Biochemist: The target is a chalcone isomerase domain-containing protein from Rhodocyclales, possibly just one domain of it, and the binder is an antibody Fv.

Target sequence: MSIISSSAVHKALSAFALLLAVTFAGASTWQTPDLLGGRDAGWRMVGEGQMRWLGFRIYDASLWATDDAAPTDGAFALEIRYHRDIASTRLVDTSLDEMRRLGVAEESRIEAWRDDLEAAFPDVVSGDVIVGVREADGSAVFYHRGERTVRIEDADFADAFFAIWLDERTREPGLREALLGRGDDG

Starting Fv: VH: QVQLVQSGAEVKKPGSSVKVSCKASGGSLDDSYISWVRQAPGQGLEWMGGIMQHLFDRNYAQKFQGRVTITADESTSTAYMELSSLRSEDTAVYYCARTEAGDDDEDDEGQLIIVIWGQGTTVTVSS VL: QSALTQPASVSASPGQSITISCTGTSSDIGDYDEMSWYQQHPGKAPKLLIFDVNKRPSGVSHRFSGSKSGNTASLTISGLQAEDEADYYCSSITDDDTFVFGTGTKVTVL

A model of the two together, with the target as the first chain:
Amino acid sequence: MSIISSSAVHKALSAFALLLAVTFAGASTWQTPDLLGGRDAGWRMVGEGQMRWLGFRIYDASLWATDDAAPTDGAFALEIRYHRDIASTRLVDTSLDEMRRLGVAEESRIEAWRDDLEAAFPDVVSGDVIVGVREADGSAVFYHRGERTVRIEDADFADAFFAIWLDERTREPGLREALLGRGDDG
Amino acid sequence: QVQLVQSGAEVKKPGSSVKVSCKASGGSLDDSYISWVRQAPGQGLEWMGGIMQHLFDRNYAQKFQGRVTITADESTSTAYMELSSLRSEDTAVYYCARTEAGDDDEDDEGQLIIVIWGQGTTVTVSS
Amino acid sequence: QSALTQPASVSASPGQSITISCTGTSSDIGDYDEMSWYQQHPGKAPKLLIFDVNKRPSGVSHRFSGSKSGNTASLTISGLQAEDEADYYCSSITDDDTFVFGTGTKVTVL
């Protein structure tokens, strides 16, 4: 009967596999400043808010910049943490529809950005984070779960995309004020 | 204004399934939440679940998890609720309800809500 | 987890005011900012009266008002009229994004 020696081998493998699983879960933790060079590079949260629709929580959002007084004059980042599973096609279609409603460009130009949005946005599940960065050179860079999905070197696209949240005609003016650090307090 | 028209009354045997339809007119399902609420004879309202097509997944009350399936067909603007493994205590009126954002004017206090109810579908489960 | 208790019945004479309570009775109902109230006449579908604790949809009489204090939401009907005789339900969205209805209150106009 060698059950004891077989049990010792299984216990060692099980403990090792458990440690690897824990290491995977813990090692993937990141925060938006880490993508941007950290707080030592001057990045600070300007504001944060929550998107609700018909009472449901859709996502939490925060705006990060190096200049609190004029946060959209330089580089900035928008972090979105989703509370819902949302298909890539819905993220893309909704973004295009909001750009159309805002009149940010001619229709043919907006539709041409579909490929860029498709590269930027995978399917998301509840708890996922997407970070969009507008760089000082006008490029838009996107991250999903801390990994870059795409860099889009088109300043007109970047301005149009972030206008969805930051233009005064946004569908969500309360969220805009919260992101800009001017929202209601409890 | 949007109206919700539900399928007709049904008589079912225990252990079978029922599928109730809820057709919306005057609007798309994309911008609304369709919920299903039932009411047993002489009892209160009981939420079963709902769907917001294309932007959210379905959600269900835990009591009905595994027995209820809620779907939608955008091409016909129709939502469906299917309840399986029927029992006599599933005898009830089944309502669909549509929740949507109302038009805002100058009021920035928050999102206005409109809720529209279907006429109800009586499901009787008897041996 | 989520349960909302209402009085079984309330009655008053025309012209009087009544208040219907809605109280969480078990685990955390979370934030009550999403409280709603529905009116249901016999044989009819429910109708929304109040959402977000105290907001009235278009077309709902100003005689209906909502409030909250602590773990209790309240619906007040002032100037009670015969057509107010109905069943009334509170409702909330839980932290798990599910809905719950209160136990219901029958209002009788004497």
């Amino acid at each position: 009967m060698s059950i004891i020696s077989s049990s010792a081998v299984h216990k060692a493998l099980s403990a090792f596999a458990l440690l690897l699983a824990v290491t995977f879960a813990g090692a993937s933790t990141w925060q938006t400043p880490d993508l941007l060079g950290g707080r030592d590079a001057g990045w600070r949260m300007v504001g944060e808010g929550q998107m609700r629709w018909l009472g449901f929580r859709i996502y939490d959002a925060s705006l990060w910049a190096t200049d609190d007084a004029a946060p959209t004059d330089g580089a900035f980042a928008l972090e979105i943490r989703y509370h819902r599973d949302i298909a890539s096609t819905r993220l893309v279609d909704t973004s295009l529809d909001e750009m159309r409603r805002l009149g940010v460009a001619e229709e043919s130009r907006i539709e041409a950005w579909r490929d860029d949005l498709e590269a930027a946005f995978p399917d998301v599940v509840s708890g996922d984070v997407i970070v969009g960065v507008r760089e000082a050179d006008g490029s838009a860079v996107f991250y999903h779960r801390g990994e870059r999905t795409v860099r889009i070197e088109d300043a007109d696209f970047a301005d149009a995309f972030f206008a969805i949240w930051l233009d005064e005609r946004t569908r969500e003016p309360g969220l805009r004020e919260a992101l800009l650090g001017r929202g209601d307090d409890g | 204004q949007v109206q919700l028209v539900q399928s007709g009354a049904e008589v079912k045997k225990p252990g079978s399934s029922v599928k109730v339809s809820c057709k919306a007119s005057g609007g798309s399902l994309d911008d609304s939440y369709i919920s299903w609420v039932r009411q047993a004879p002489g009892q209160g309202l009981e939420w079963m679940g709902g769907i917001m097509q294309h932007l959210f997944d379905r959600n269900y009350a835990q009591k009905f998890q595994g027995r209820v399936t809620i779907t939608a067909d955008e091409s016909t603007s129709t939502a469906y609720m299917e309840l399986s493994s029927l029992r006599s205590e599933d005898t009830a009126v089944y309502y669909c309800a549509r929740t949507e954002a109302g038009d805002d004017d100058e009021d920035d206090e928050g999102q206005l809500i409109i809720v529209i109810w279907g006429q109800g579908t009586t499901v009787t489960v008897s041996s | 987890q989520s349960a909302l208790t209402q009085p079984a019945s309330v009655s008053a004479s025309p012209g009087q005011s009544i208040t219907i309570s809605c109280t969480g009775t078990s685990s955390d109902i979370g934030d009550y900012d999403e409280m709603s109230w529905y009116q249901q006449h016999p044989g009819k579908a429910p109708k929304l009266l109040i959402f977000d604790v105290n907001k009235r949809p278009s077309g709902v009489s100003h005689r209906f008002s909502g409030s909250k204090s602590g773990n209790t939401a309240s619906l007040t009907i002032s100037g009670l009229q015969a057509e107010d005789e109905a069943d009334y339900y509170c409702s909330s969205i839980t932290d798990d994004d599910t809905f719950v209805f209160g136990t219901g209150t029958k209002v009788t106009v004497l």

Where is the site?

Structural biologist: It spans the target's strand and loop residues R52 to I58, and a stretch from H83 into a helix at R90. Binder residues carry HC or LC, for heavy or light chain, and are numbered sequentially along each; the rest are the target's. All structures and effects here come from comparing computed models, and none is measured.

Biochemist: What does HC H54I in CDR-H2 do?

Structural biologist: Predicted affinity is higher, so this becomes the working design. The histidine lies against R90, hydrogen-bonding to it through both side chain and backbone. In a shifted pose, isoleucine keeps the backbone bond and rests on W53, whose ring plausibly suits a nonpolar neighbor.

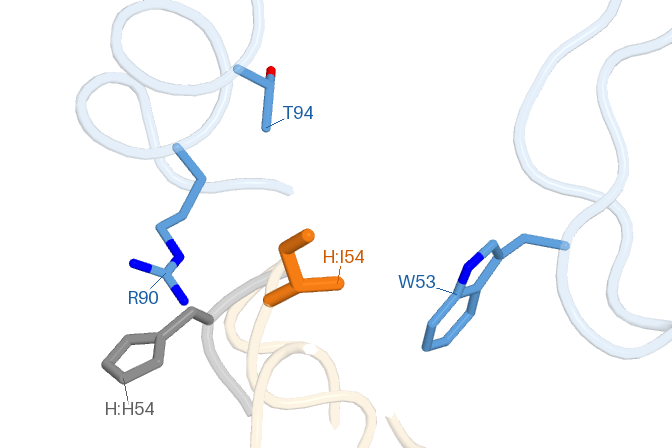
HC H54I near W53, R90 and T94, with the old side chain gray, the new one orange and target residues blue. The close-ups each come from a single predicted structure, whose polar contacts are dashed; the text follows the consensus of the predictions, so the two can differ.

Biochemist: And HC Y33W, HC L55A, HC A101K and LC E34G together?

Structural biologist: They lower predicted affinity. HC W33 still meets F56, and HC K101 gains a salt bridge to E172. But HC A55 loses the leucine's contact with I86, and LC G34 gives up the R52 salt bridge and G55 contact. Those losses may outweigh the gain, though no single change can be blamed.

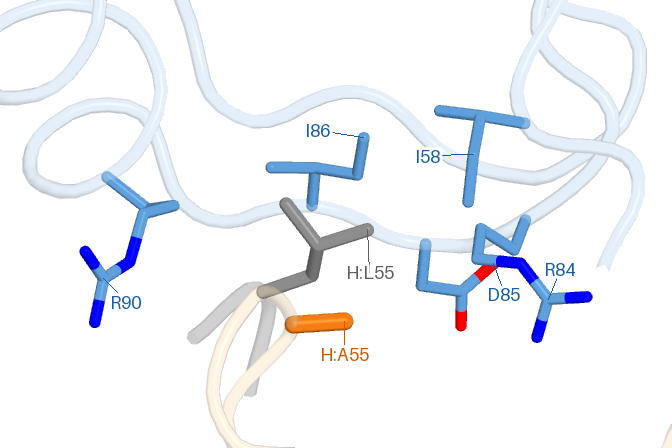
HC L55A with the target's I58, R84, D85, I86 and R90.

Biochemist: What about HC I54K?

Structural biologist: Predicted affinity is about the same, so isoleucine stays. Lysine also touches W53 and keeps the backbone bond to R90. Its long hydrocarbon stem can presumably stand in for isoleucine.

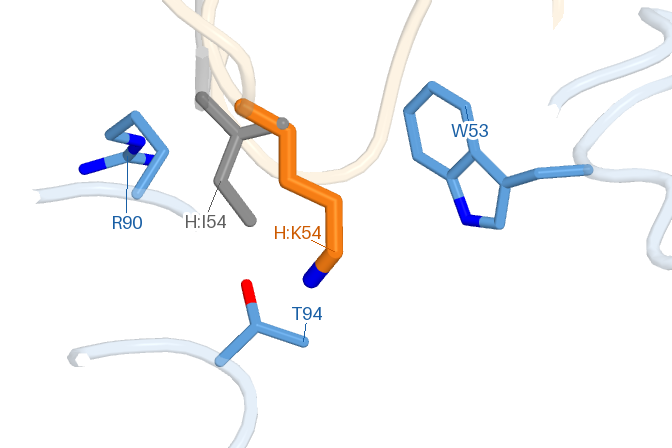
HC I54K near W53, R90 and T94, with the old binder laid onto the new pose.

Biochemist: HC D30H, in CDR-H1?

Structural biologist: There is no real change in predicted affinity. Aspartate only grazes W53 and R90, and histidine grazes R90, so the position looks peripheral.

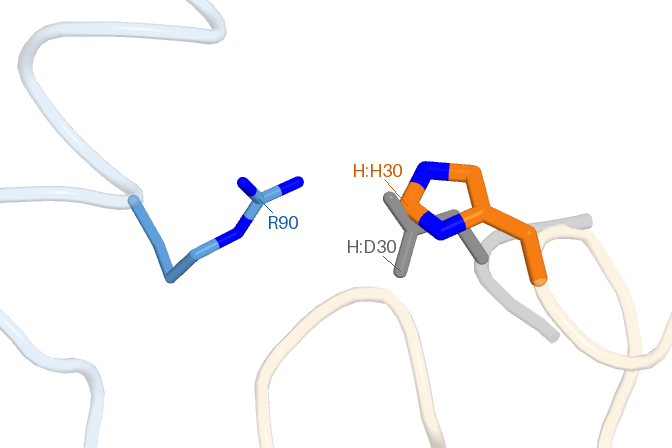
HC D30H beside the target's R90.

Biochemist: How does nearby HC S32D fare?

Structural biologist: Predicted affinity drops. The pose moves, but both residues merely brush W53 and L54, so the contacts don't explain it. A charge beside those nonpolar side chains may be costly.

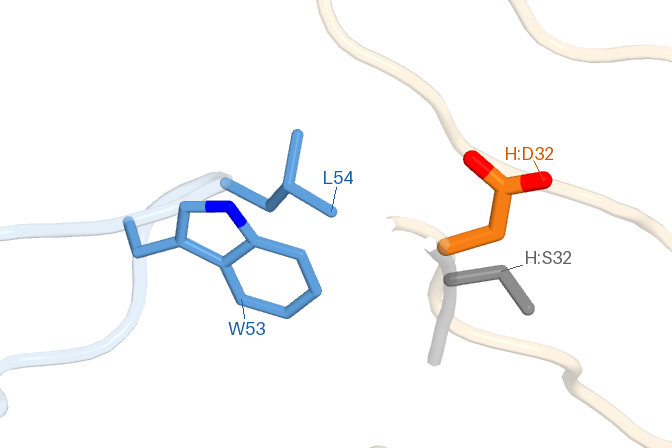
HC S32D with the target's W53 and L54.

Biochemist: What happens with LC D97V in CDR-L3?

Structural biologist: Predicted affinity is far lower. Aspartate forms salt bridges with R57 and R84, which valine cannot do. The variant has no reliable modelled placement, so charge loss is an inferred cause.

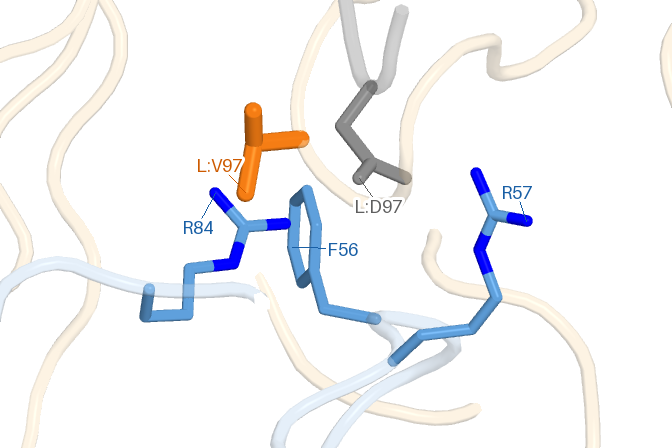
LC D97V near F56, R57 and R84, with the variant laid onto the earlier pose.

Biochemist: And HC Q53N, in CDR-H2?

Structural biologist: Predicted affinity holds steady. Glutamine hardly reaches R90, and the shorter asparagine makes no lasting contact, so little seems to be lost.

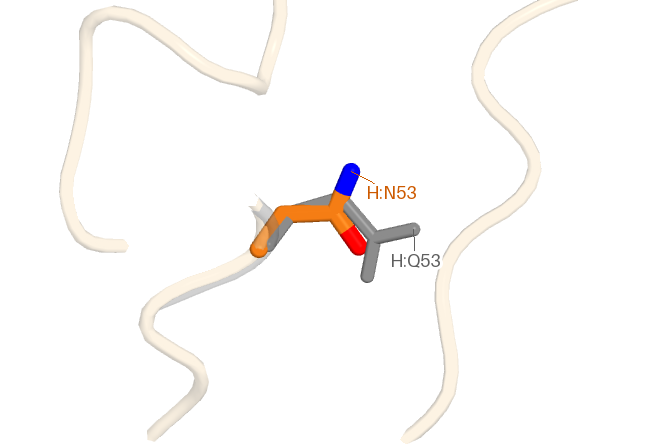
HC Q53N, with the old binder laid onto the new pose and no target residue close enough to draw.

Biochemist: Is HC Q53I any different?

Structural biologist: It too leaves predicted affinity about level. Isoleucine only skims R90. The shifted pose brings HC Y33 against W53 and HC T99 against L54, without evident benefit. HC Q53 stays.

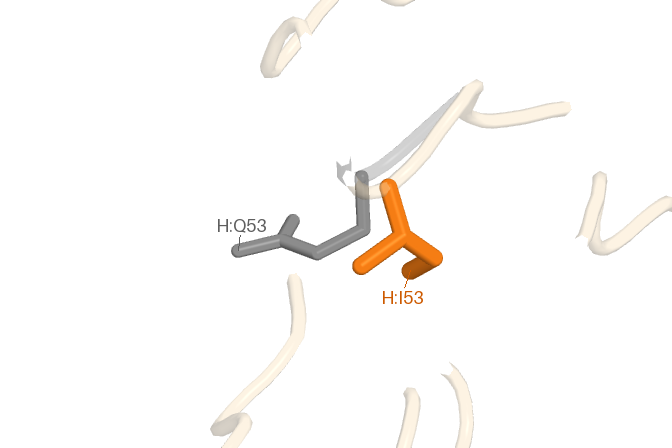
HC Q53I, with the old binder laid onto the new pose and no target residue near enough to show.

Biochemist: What does LC E34W do in CDR-L1?

Structural biologist: Predicted affinity is essentially unchanged. Glutamate pairs with R52 and touches G55, while tryptophan lies against both. Ring contact with the arginine may compensate for the lost salt bridge. The working design keeps glutamate.

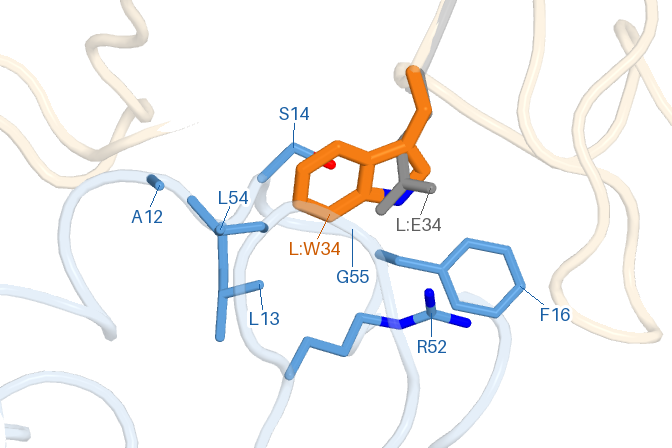
LC E34W near R52, L54 and G55, with the old binder laid onto the new pose.

Biochemist: Suppose we combine HC D31I, HC Y33I, HC I54Q and LC E34Y?

Structural biologist: Predicted affinity falls sharply. The replaced residues include partners of F56, W53 and R52, while HC D31 is only marginally involved. No trustworthy pose emerges, so neither the new contacts nor each change's share can be read.

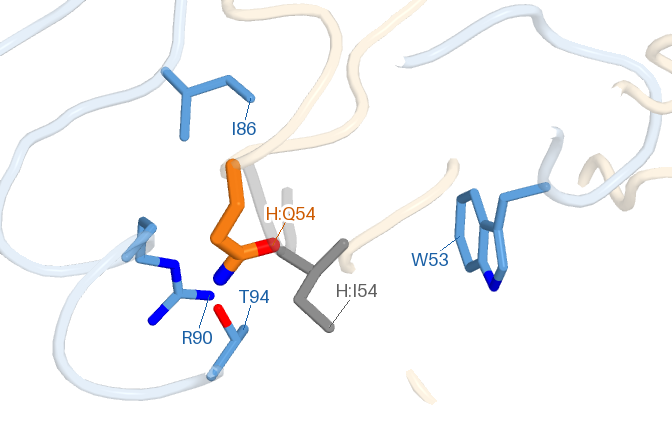
HC I54Q near W53, I86, R90 and T94, with the variant laid onto the earlier pose.

Biochemist: And LC D97I?

Structural biologist: That gives lower predicted affinity. Isoleucine contacts F56 and R84 but cannot replace the salt bridges to R57 and R84. As the pose shifts, LC E34 loses its R52 salt bridge and LC F99 leaves F56, although HC E74 pairs with R90 and HC L112 reaches F56. Together with valine, this suggests the arginines favor an acid here.

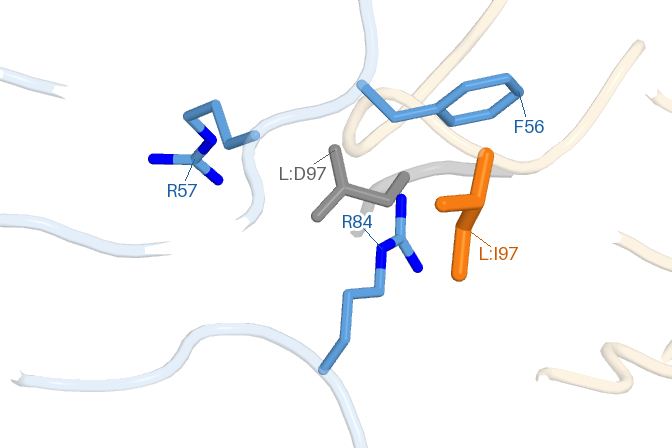
LC D97I with the target's F56, R57 and R84.

Biochemist: What about HC D57Y in CDR-H2?

Structural biologist: Predicted affinity is much lower. The salt bridge to R84 goes, and the model finds no dependable pose. Either the lost charge or the ring's bulk could be responsible.

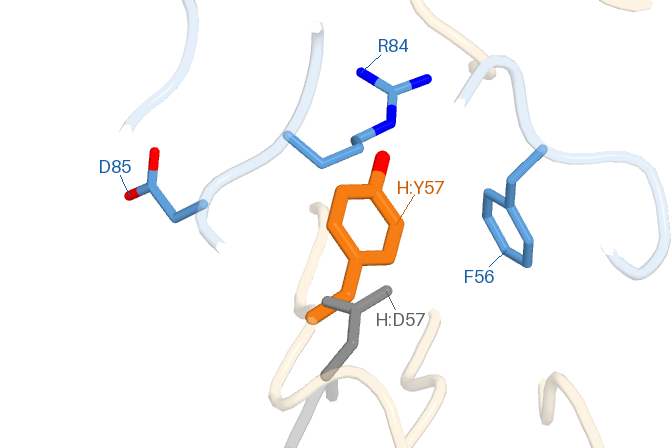
HC D57Y with the target's F56, R84 and D85.

Biochemist: How about HC D107V, HC Q111S and HC L112S in CDR-H3, with LC I93Y in CDR-L3?

Structural biologist: Predicted affinity is far higher, and all four enter the working design. The HC positions have little or no target contact before or after. LC I93 only brushes G55 and F56, whereas tyrosine lies against F56 and R57 and hydrogen-bonds to R84 and the R57 backbone. A ring with a polar tip suits that mixed surface, making it the likeliest contributor, though it is never tested alone.

Elsewhere, HC T99 meets F56 and LC D97 loses its R84 salt bridge. HC D57 gains a bond to the D85 backbone, but sits close to that residue's negative charge.

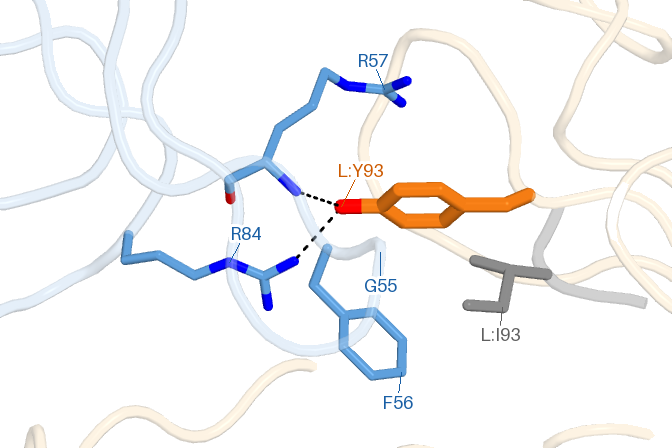
LC I93Y with the target's G55, F56, R57 and R84.

Biochemist: And HC D31W, HC Y33M, HC F56D and HC A101Y together?

Structural biologist: Predicted affinity ends up far lower. HC W31 remains peripheral, HC M33 still touches F56, and HC Y101 gains contact with W53 and L54, including a hydrogen bond to the latter's backbone. However, HC D56 scarcely reaches R90, which the phenylalanine lies against. The shifted pose also costs HC D57 its packing with R84 and its D85 bond, while HC N59 and LC Y32 find new contacts. Losing the ring beside R90 may matter, but the effects cannot be separated.

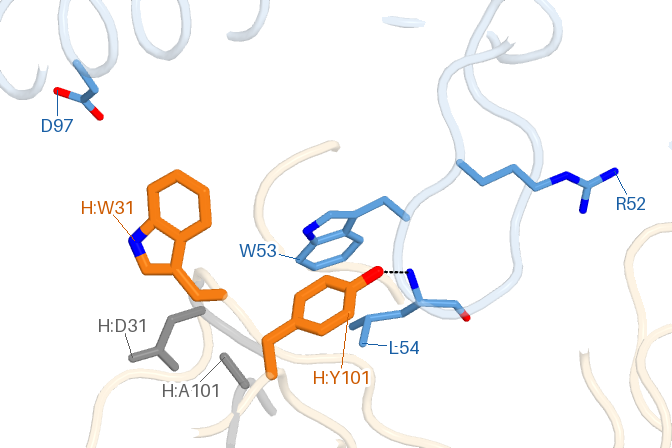
HC A101Y and HC D31W near the target's R52, W53, L54 and D97, with the old binder laid onto the new pose.

Biochemist: What does HC D57S do?

Structural biologist: It raises predicted affinity and is kept. Serine trades the R84 salt bridge for a hydrogen bond and retains the bond to the D85 backbone, without the like-charge repulsion. With the pose adjusted, HC L55 leaves R84 and bonds backbone to backbone with A87, and HC N59 bonds to R84 as LC Y93 stops doing so. Charge therefore seems dispensable here, and tyrosine's earlier result may reflect its size.

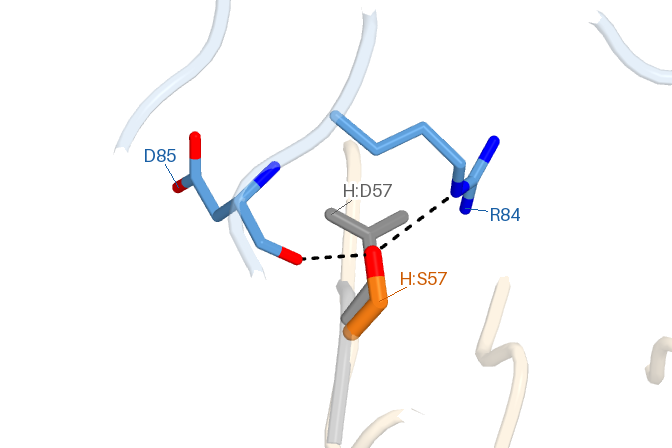
HC D57S near R84 and D85, with the old binder laid onto the new pose.

Biochemist: Which design is best overall?

Structural biologist: That one, carrying HC H54I, HC D57S, HC D107V, HC Q111S, HC L112S and LC I93Y. Its predicted affinity is far higher than the starting Fv's, and its interface is confidently modelled.

Final Fv: VH: QVQLVQSGAEVKKPGSSVKVSCKASGGSLDDSYISWVRQAPGQGLEWMGGIMQILFSRNYAQKFQGRVTITADESTSTAYMELSSLRSEDTAVYYCARTEAGDDDEVDEGSSIIVIWGQGTTVTVSS VL: QSALTQPASVSASPGQSITISCTGTSSDIGDYDEMSWYQQHPGKAPKLLIFDVNKRPSGVSHRFSGSKSGNTASLTISGLQAEDEADYYCSSYTDDDTFVFGTGTKVTVL

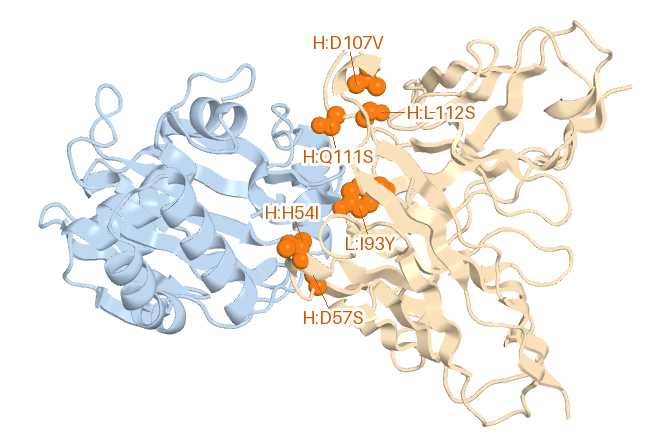
The final complex, with the target pale blue, the binder pale orange and side chains that differ from the start as orange spheres.

Biochemist: So what does this target want from a binder?

Structural biologist: The predictions favor aromatic and nonpolar cover for the target's W53 and F56. HC Y33, HC M52, HC T99, LC Y93 and LC F99 surround F56, while isoleucine or lysine at HC 54 meets W53 and keeps a backbone bond to R90. HC L55 covers I58 and I86, and HC F56 covers A87 and R90.

Around the arginines, they favor an acid at LC 97, which finally pairs with R57 and bonds to H83, and glutamate at LC 34 for R52 and R57, though tryptophan is tolerated there. Between R84 and D85, a small neutral hydrogen-bonding residue suits HC 57.

They disfavor valine or isoleucine at LC 97, tyrosine at HC 57 and aspartate at HC 32. Stripping side-chain bulk from HC 55 or HC 56 also looks risky, though that evidence comes only from combined changes.